Side-chain preferences of a nanobody directed at a Neglectibacter Hpt domain

The site on this Hpt domain-containing protein from Neglectibacter posed a mixed chemical problem. Its helices presented leucine, phenylalanine and valine side chains among charged and polar neighbors, so a binder had to cover a nonpolar surface while leaving the polar groups paired or open to water. All structures and binding effects described here were predicted by computation, and none was measured experimentally.

Target sequence: MDLKSCYTAFGGDYEEVLGRLYSEKLVKKFLLKFLEDKSFEAMVQAWKEGNGEEAFRMAHTLKGVCQNLGIARLGASGAKLSDLFRGGTIPPESGAVIAAAEEEYAQTRQAIETYRAETENL

Starting nanobody: QVQLVESGGGLVQAGGSLRLSCAASGRTFRLHYMGWFRQAPGKEREIVGAINLRDGSTYYADSVRGRVTISRDYAQNTVYLQMNSLKPEDTAVYYCAATPLTGDDLPGRALWYAYWGQGTQVTVSS

Modelled complex:
């Protein structure tokens, strides 16, 4: 799996991020660092605790990370969750959006982990 | 592609001052933030402060609030950290870092800095 194929697997926009960062090596570096980012888990935990203000802050952070890295599909869900949690609210429909985002996050992590495993063995 | 070189570290008495410098070279036109992090023995690396290279706005960690100032020399691609009223707990290796990433949430997060200097030791004796 090459970097472009990894982006396709998680619904990302490889050409957009490459155009902004000017370096495939830098795109790779930050994409691998995404596996260390805890914004998604922190957002879900805050949502479970009923902490709408923290849920908003973490959703906004996730959105920003995804926008920087061209992680378009998950980033769209992060933006939607950021809007839903704005002002510290937790609307009833947020659970369905969280469930969809959890699937997208898992797909994103799996694609990046597969990419990492294949490139580290070469 | 971007190299960062820190200078200005050393031994100082409590209550004293130091000025750290970070010179950036290479393809620096892409950088959006430069910042200072520190790591004390047995502790995780933490933000000290950062500067947005596009608009000059600054961010400071609460632990150093009111005691540090970040400034920039645009002509030399150099960022400074002025530290005053130093305390023994400020003892650490201080790292310069830089990133092309954007957004208000990033300057305090070491994970998202792409380039790092080798670090300069600051030791504050009592």
């Amino acid at each position: 799996m090459d970097l472009k194929s990894c982006y396709t697997a998680f619904g990302g926009d490889y050409e957009e991020v490459l155009g902004r960062l000017y370096s495939e090596k830098l795109v790779k570096k930050f994409l691998l660092k995404f596996l260390e980012d805890k914004s998604f888990e922190a957002m879900v935990q805050a949502w479970k605790e009923g902490n709408g203000e923290e849920a908003f802050r973490m959703a906004h952070t996730l959105k920003g990370v995804c926008q920087n890295l061209g992680i378009a599909r998950l980033g769209a869900s992060g933006a939607k969750l950021s809007d839903l949690f704005r002002g510290g609210t937790i609307p009833p429909e947020s659970g369905a959006v969280i469930a969809a985002a959890e699937e997208e996050y898992a797909q994103t992590r799996q694609a990046i982990e597969t990419y990492r495993a294949e490139t580290e063995n070469l | 592609q971007v190299q960062l070189v820190e200078s200005g570290g050393g031994l100082v008495q409590a209550g004293g001052s130091l000025r750290l410098s970070c010179a950036a070279s290479g393809r620096t036109f892409r950088l959006h933030y430069m910042g200072w992090f520190r790591q004390a023995p047995g502790k995780e690396r933490e933000i000290v402060g950062a500067i947005n290279l596009r608009d000059g706005s600054t961010y400071y960690a609460d632990s150093v609030r009111g005691r540090v100032t970040i400034s920039r020399d645009y002509a030399q691609n150099t960022v400074y950290l002025q530290m005053n009223s130093l305390k023994p707990e400020d003892t650490a290796v201080y790292y310069c870092a830089a990133t092309p990433l954007t957004g208000d949430d990033l300057p305090g997060r070491a994970l998202w800095y792409a380039y790092w200097g080798q670090g300069t030791q600051v030791t504050v004796s009592s």

Numbering is sequential along each chain and follows no antibody scheme. Residues belong to the nanobody unless marked as the target's. In the starting model, CDR3 made most of the interface, while Arg30 in CDR1 rested against target Tyr22. Each variant was built on and compared with the template, meaning the best design up to that point.

Arg109→Ala + Tyr113→Leu, both in CDR3, was predicted to impair binding severely. Arg109 had formed a salt bridge with target Asp37, whereas the short, uncharged alanine made no lasting contact. Tyr113 had grazed target Phe30 and Lys33, and leucine grazed only the phenylalanine. The effects of the two substitutions could not be separated.

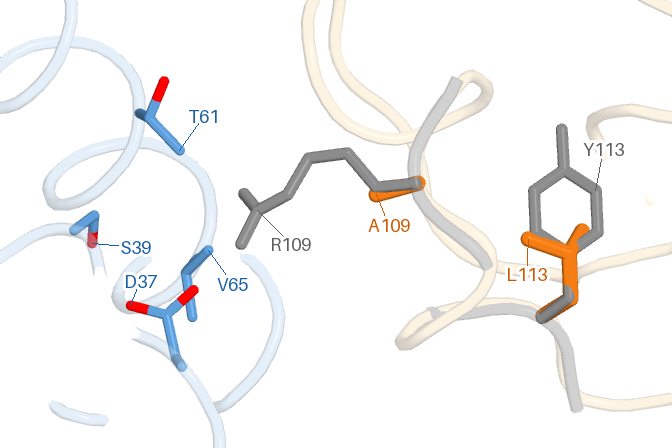
Arg109→Ala + Tyr113→Leu near target Asp37, Ser39, Thr61 and Val65, with old side chains gray, new ones orange and target residues blue. The close-ups each come from a single predicted structure, whose polar contacts are dashed; only those that persist from model to model count as bonds in the text.

With Arg30→Val + Leu101→Tyr + Arg109→His, predicted affinity fell sharply. Val30 still met target Tyr22, but His109 lost the salt bridge. In CDR3, Leu101 had lain against target Phe30 and Asn68, while tyrosine lay against target Val65 and Asn68, suggesting that its larger ring fitted the leucine's place poorly.

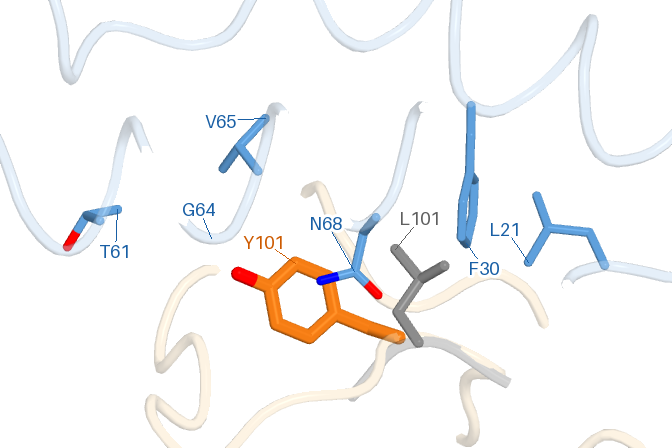
Leu101→Tyr with target Phe30, Val65 and Asn68.

Arg27→Tyr + Leu111→Thr was expected to hurt binding. Tyr27 in CDR1 made fuller contact with target Tyr22 than arginine had. In CDR3, however, Leu111 had spanned target Lys33, Glu36 and Asp37, and the shorter threonine reached only the lysine, without the former backbone hydrogen bond. Pro100 also left target Phe30. These losses apparently outweighed new contacts elsewhere.

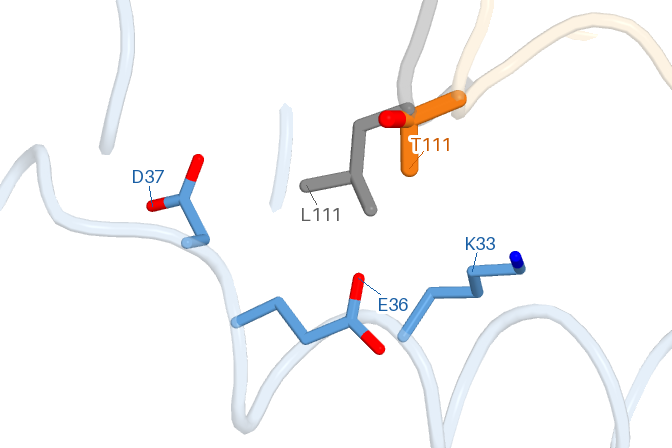
Leu111→Thr beside target Lys33, Glu36 and Asp37.

Arg30→Phe + Pro100→Val left predicted binding about the same, and the template was kept. The new phenylalanine rested on target Tyr22 as arginine had. In CDR3, valine only brushed target Leu21 and Phe30, which proline had met closely, and Asp105 lost its hydrogen bond to target Thr61. The contacts did not explain why these losses cost so little.

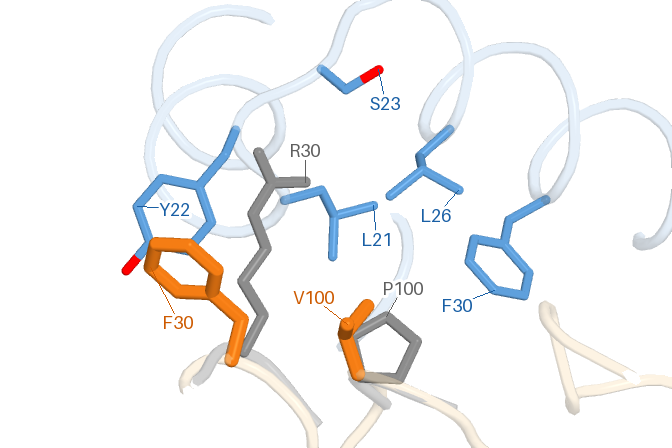
Pro100→Val + Arg30→Phe with target Leu21, Tyr22, Leu26 and Phe30.

Arg30→Ile + Pro100→Val + Thr102→Ile was computed to be roughly neutral. Ile30 stayed on target Tyr22, and Val100 retained target Phe30 but not target Leu21. Thr102 in CDR3 had hydrogen-bonded to target Asn68 through both backbone and side chain. Isoleucine kept only the backbone bond, which suggested that the hydroxyl was dispensable.

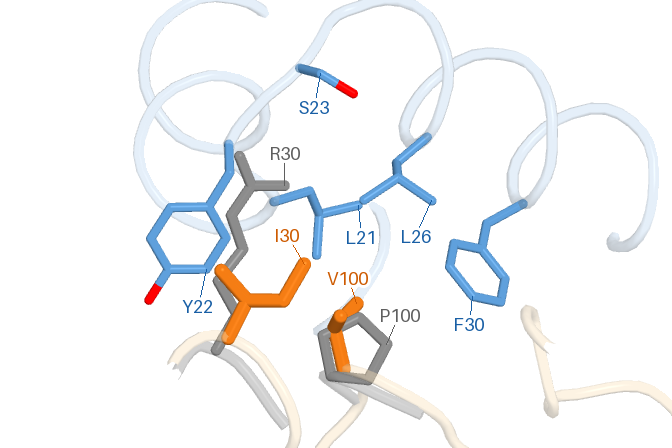
Pro100→Val + Arg30→Ile near target Leu21, Tyr22 and Phe30.

For Thr102→Leu + Asp105→Thr + Leu111→Arg, predicted binding was weaker. Leu102 kept only the backbone bond to target Asn68, and Thr105 traded a hydrogen bond for packing against target His60 and Thr61. Arg111 lost the backbone bond to target Lys33 and paired with target Asp37, while Arg109 ceased to do so. The new charge thus seemed merely to displace an existing salt bridge.

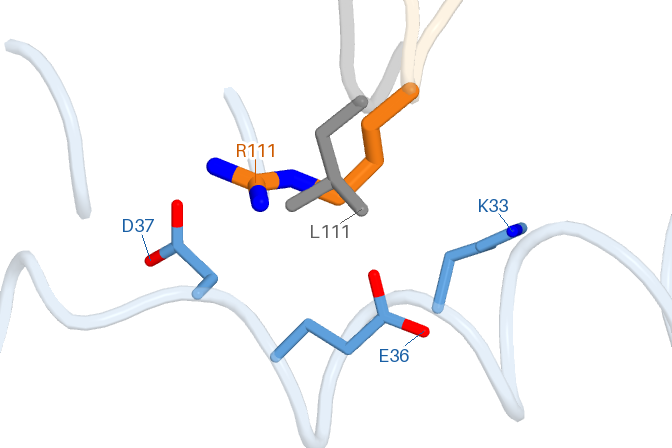
Leu111→Arg with target Lys33, Glu36 and Asp37.

Arg30→Ile + Met34→Thr + Asp105→Val was predicted to improve binding and became the template. In place of aspartate's hydrogen bond to target Thr61, Val105 settled against target His60, Thr61 and Gly64, and neighboring Leu106 gained contact with target Asn68. A compact nonpolar group may suit the helix surface that a glycine leaves open. Ile30 remained on target Tyr22, and position 34 in CDR1 had no persistent target contact before or after. No substitution could be credited alone.

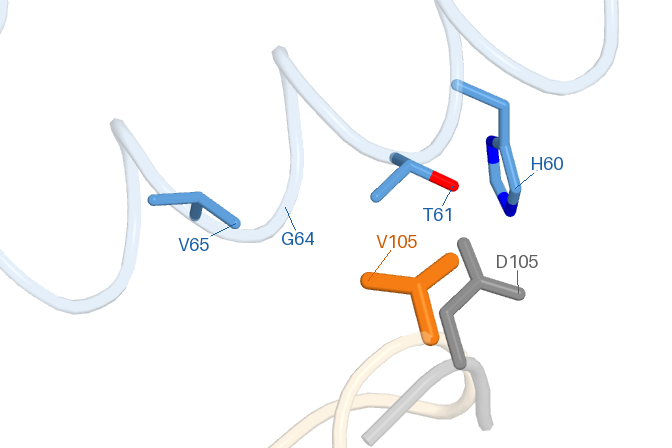
Asp105→Val beside target His60, Thr61, Gly64 and Val65.

On this template, Leu101→Gln + Thr102→Leu was computed to be strongly unfavorable. Gln101 lost target Phe30, both new residues only skimmed target Asn68, and the backbone bond from position 102 disappeared. Phe29, Pro100 and Val105 also lost contacts. Putting a polar amide in a nonpolar position may have loosened the whole loop.

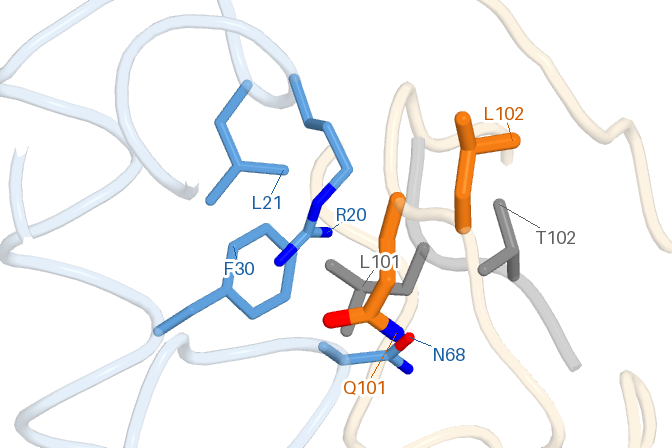
Leu101→Gln + Thr102→Leu with target Leu21, Phe30 and Asn68.

Predicted affinity was essentially unchanged by Leu106→Phe + Arg109→Gln. Phe106 kept leucine's contact with target Asn68 and extended to target Val65, while Gln109 gave up the salt bridge and only grazed target Thr61. Either the added packing offset that loss, or the salt bridge contributed little.

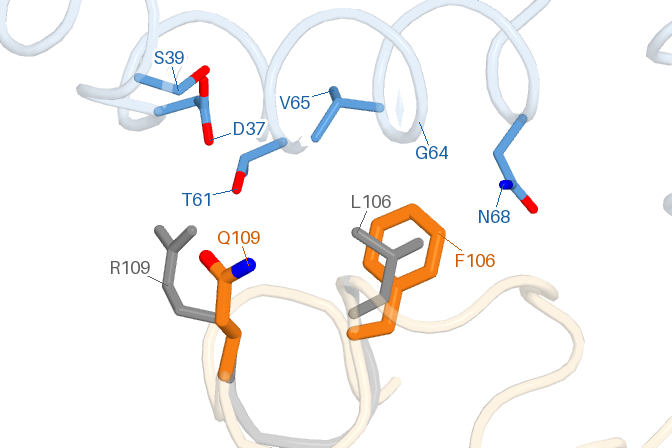
Leu106→Phe + Arg109→Gln near target Asp37, Thr61, Val65 and Asn68.

Phe29→Tyr + Thr99→Ala + Pro100→Val made predicted binding much weaker. Tyr29 in CDR1 lost the contact that phenylalanine had made with target Tyr22, and Ala99 in CDR3 lost a glancing one with target Phe30. Proline had fitted against target Leu21, Leu26 and Phe30, a patch that valine hardly reached. Poorer coverage of this nonpolar region was a plausible cause.

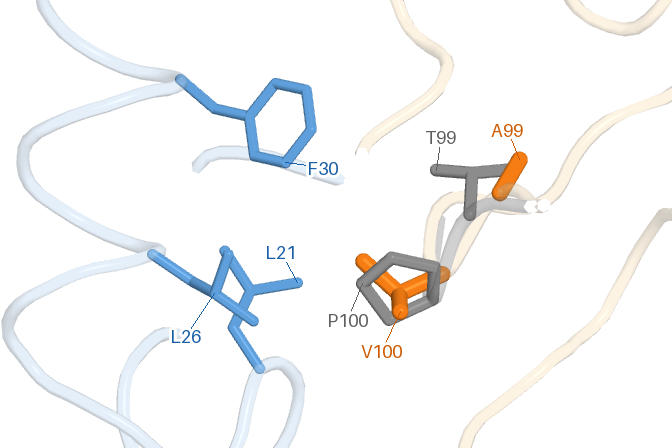
Pro100→Val + Thr99→Ala with target Leu21, Leu26 and Phe30.

Arg109→Gln + Trp112→Ile + Ala114→Glu, all in CDR3, was expected to hurt binding greatly. The complex could not be modelled reliably, so the new contacts were unknown. In the template, Trp112 covered target Phe30, Lys33, Asp37, Val65 and Leu69, an area that isoleucine probably could not fill. Glutamate also introduced a charge where Ala114 had adjoined target Phe30.

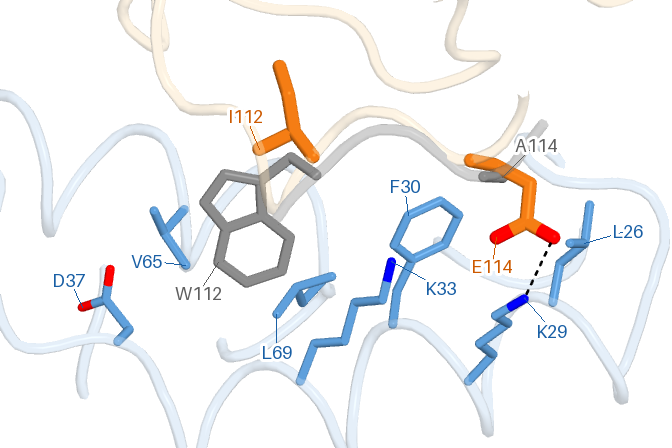
Ala114→Glu + Trp112→Ile with target Lys29, Phe30, Lys33, Val65 and Leu69.

With Arg27→Lys + Leu101→Phe, predicted affinity fell steeply. Lys27 lost only a marginal contact with target Tyr22. Phe101 kept leucine's partners and added target Leu21 and Leu69, but Pro100 left target Phe30, Leu111 left target Asp37, and Ala114 lost its backbone hydrogen bond to target Lys29. The bulkier ring appeared to gain local contact at the expense of the rest of CDR3.

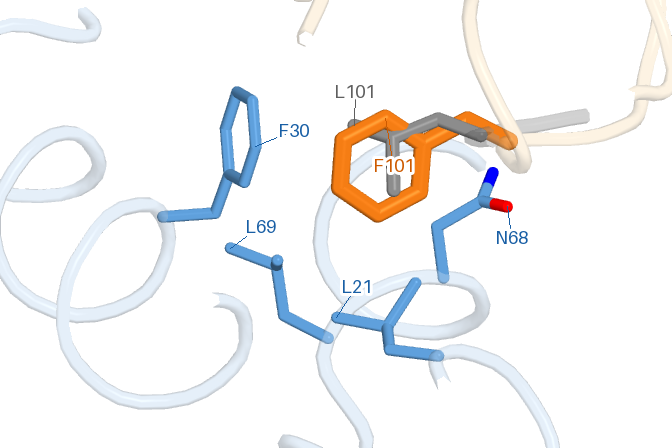
Leu101→Phe among target Leu21, Phe30, Asn68 and Leu69.

Leu106→Asn + Arg109→Gln + Trp112→Asp was computed to be highly unfavorable. No trustworthy bound structure emerged. By inference, polar replacements removed the nonpolar surface that Leu106 and Trp112 had supplied, and Asp112 may also have been repelled by target Asp37.

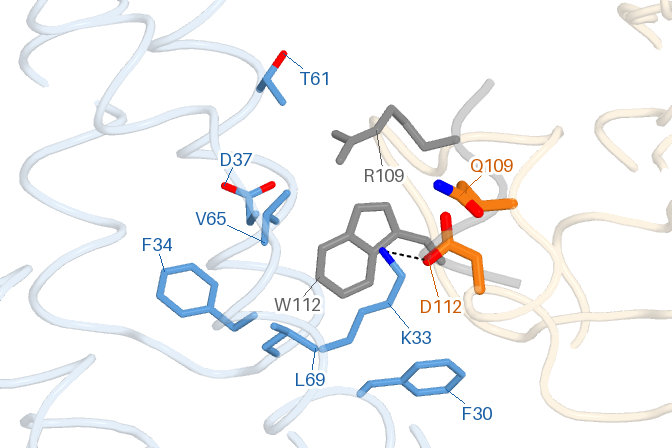
Trp112→Asp + Arg109→Gln with target Phe30, Lys33, Asp37, Val65 and Leu69.

With Pro100→Leu + Ala114→Ile, predicted affinity rose, and this variant became the template. Leu100 retained target Leu21 and Phe30 and exchanged target Leu26 for target Tyr22, which Phe29 released. Ile114 lost alanine's backbone bond but lay against target Lys29, Phe30 and Lys33. Larger aliphatic groups probably suited the aromatic rings and the hydrocarbon stems of the lysines, although their separate contributions were unresolved.

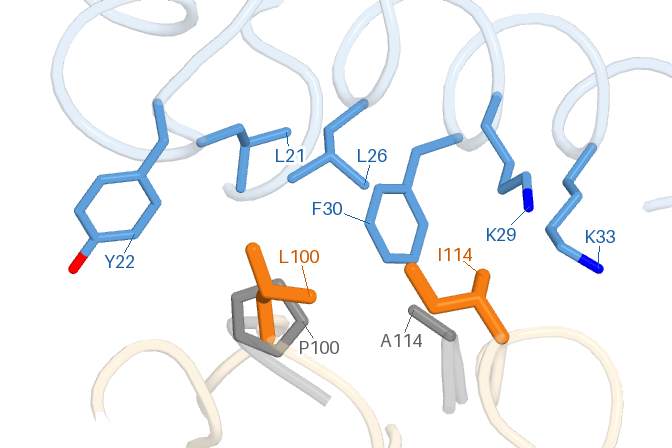
Pro100→Leu + Ala114→Ile near target Leu21, Tyr22, Lys29, Phe30 and Lys33.

Thr102→Val + Arg109→Tyr was expected neither to help nor to hurt appreciably. Val102 preserved the backbone bond to target Asn68. In this template, Arg109 had combined its salt bridge with a hydrogen bond to target Ser39. Tyrosine instead hydrogen-bonded to target Asp37 and leaned on target Thr61, apparently an even exchange.

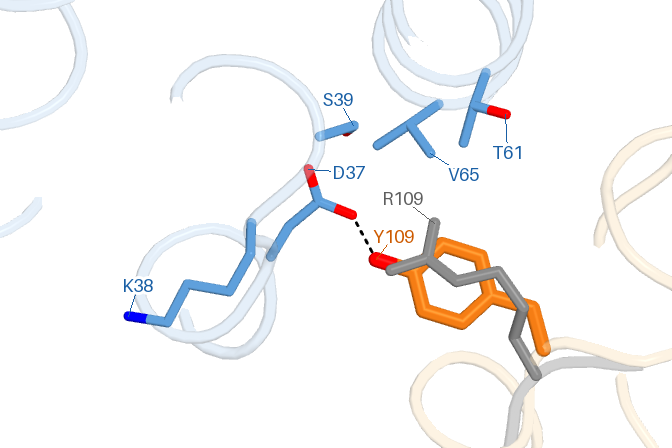
Arg109→Tyr with target Asp37, Ser39 and Thr61.

For Thr102→Val + Val105→Asp, predicted binding matched that of the template. The backbone bond at position 102 again survived. Asp105 lost valine's contact with target Gly64 but stayed against target Thr61 and hydrogen-bonded to target His60. A polar interaction seemed able to replace packing here, which cautioned against attributing the earlier gain to Val105 alone.

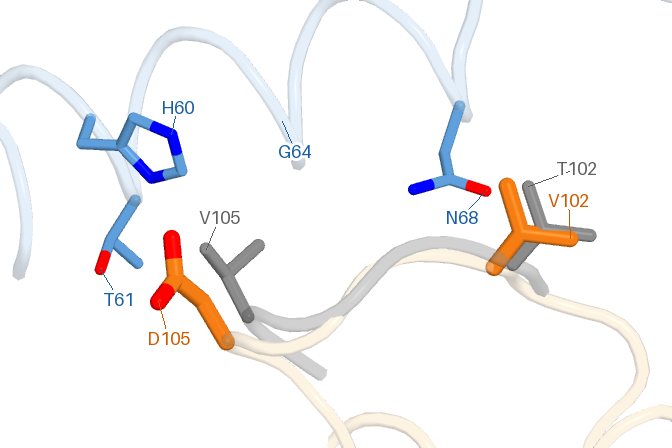
Val105→Asp + Thr102→Val beside target His60, Thr61, Gly64 and Asn68.

Asp55→Ser + Arg109→Asn had little effect on predicted affinity. Position 55 in CDR2 made no lasting target contact in either form. Asn109 lost both the salt bridge and the bond to target Ser39, and only brushed target Asp37. With no compensating contact evident, arginine's charge appeared unnecessary in this template.

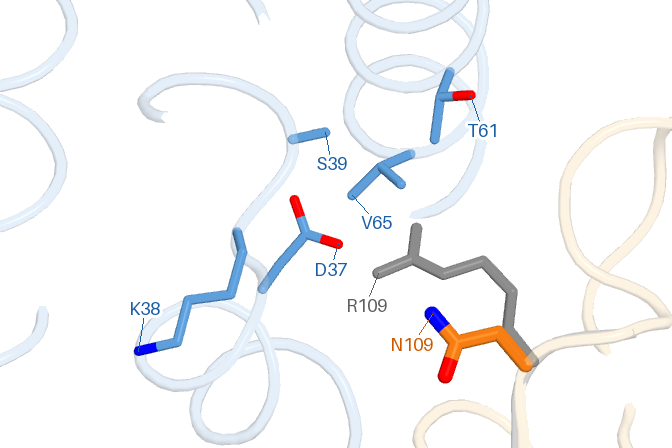
Arg109→Asn near target Asp37, Lys38 and Ser39.

Leu100→Phe + Leu111→Asp was predicted to impair binding drastically. The nanobody could not be placed on the target with confidence, so any explanation rested on the old contacts. Aspartate would bring negative charge to where Leu111 had met target Glu36 and Asp37, and phenylalanine might crowd target Leu21, Tyr22 and Phe30.

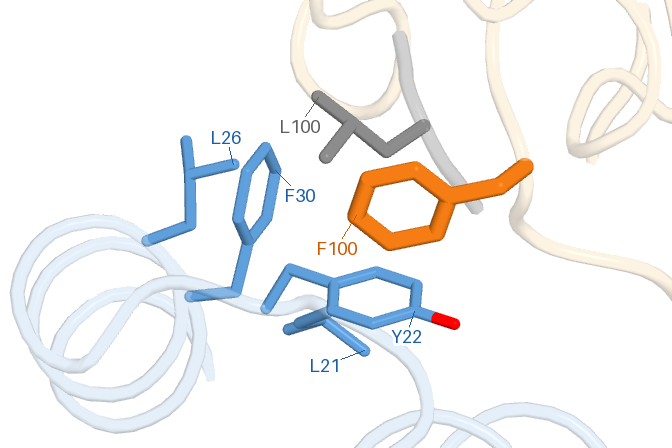
Leu100→Phe with target Leu21, Tyr22, Leu26 and Phe30.

The best design overall carried Arg30→Ile + Met34→Thr + Pro100→Leu + Asp105→Val + Ala114→Ile. Its predicted binding was stronger than that of the starting nanobody, and its interface was modelled with confidence.

Final sequence: QVQLVESGGGLVQAGGSLRLSCAASGRTFILHYTGWFRQAPGKEREIVGAINLRDGSTYYADSVRGRVTISRDYAQNTVYLQMNSLKPEDTAVYYCAATLLTGDVLPGRALWYIYWGQGTQVTVSS

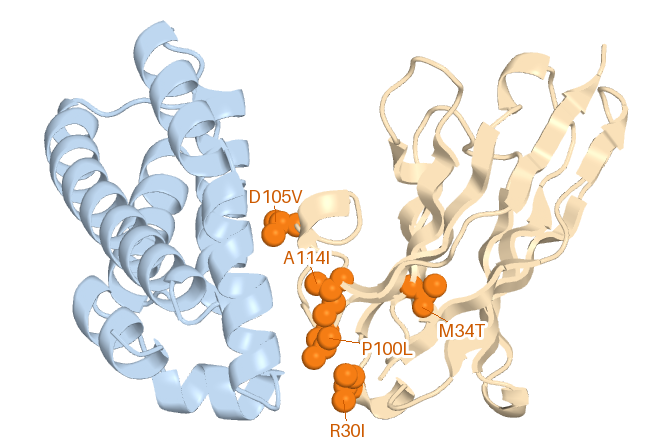
The final complex, with the target pale blue, the nanobody pale orange and side chains that differ from the start as orange spheres.

Taken together, the predictions favored a largely nonpolar CDR3 built around target Phe30. Leu100 and Leu101 met that ring, Ile114 covered it and the flanking lysines, Leu111 lay along target Lys33, and Trp112 reached target Val65 and Leu69. Backbone hydrogen bonds from positions 102 and 111 to target Asn68 and Lys33, respectively, accompanied this packing, and Ile30 covered target Tyr22. Other positions were more permissive. In at least one setting each, position 102 accepted the β-branched threonine, valine or isoleucine, position 105 valine or aspartate, and position 109 arginine, glutamine, tyrosine or asparagine.

The predictions disfavored variants with an aromatic or polar residue at position 101, a polar or charged one at 111, or a smaller one in place of Trp112. Because substitutions always came in groups, these assignments remained inferences. The most consistent preference was for aliphatic side chains that extended coverage of the nonpolar surface without dislodging the rest of the loop.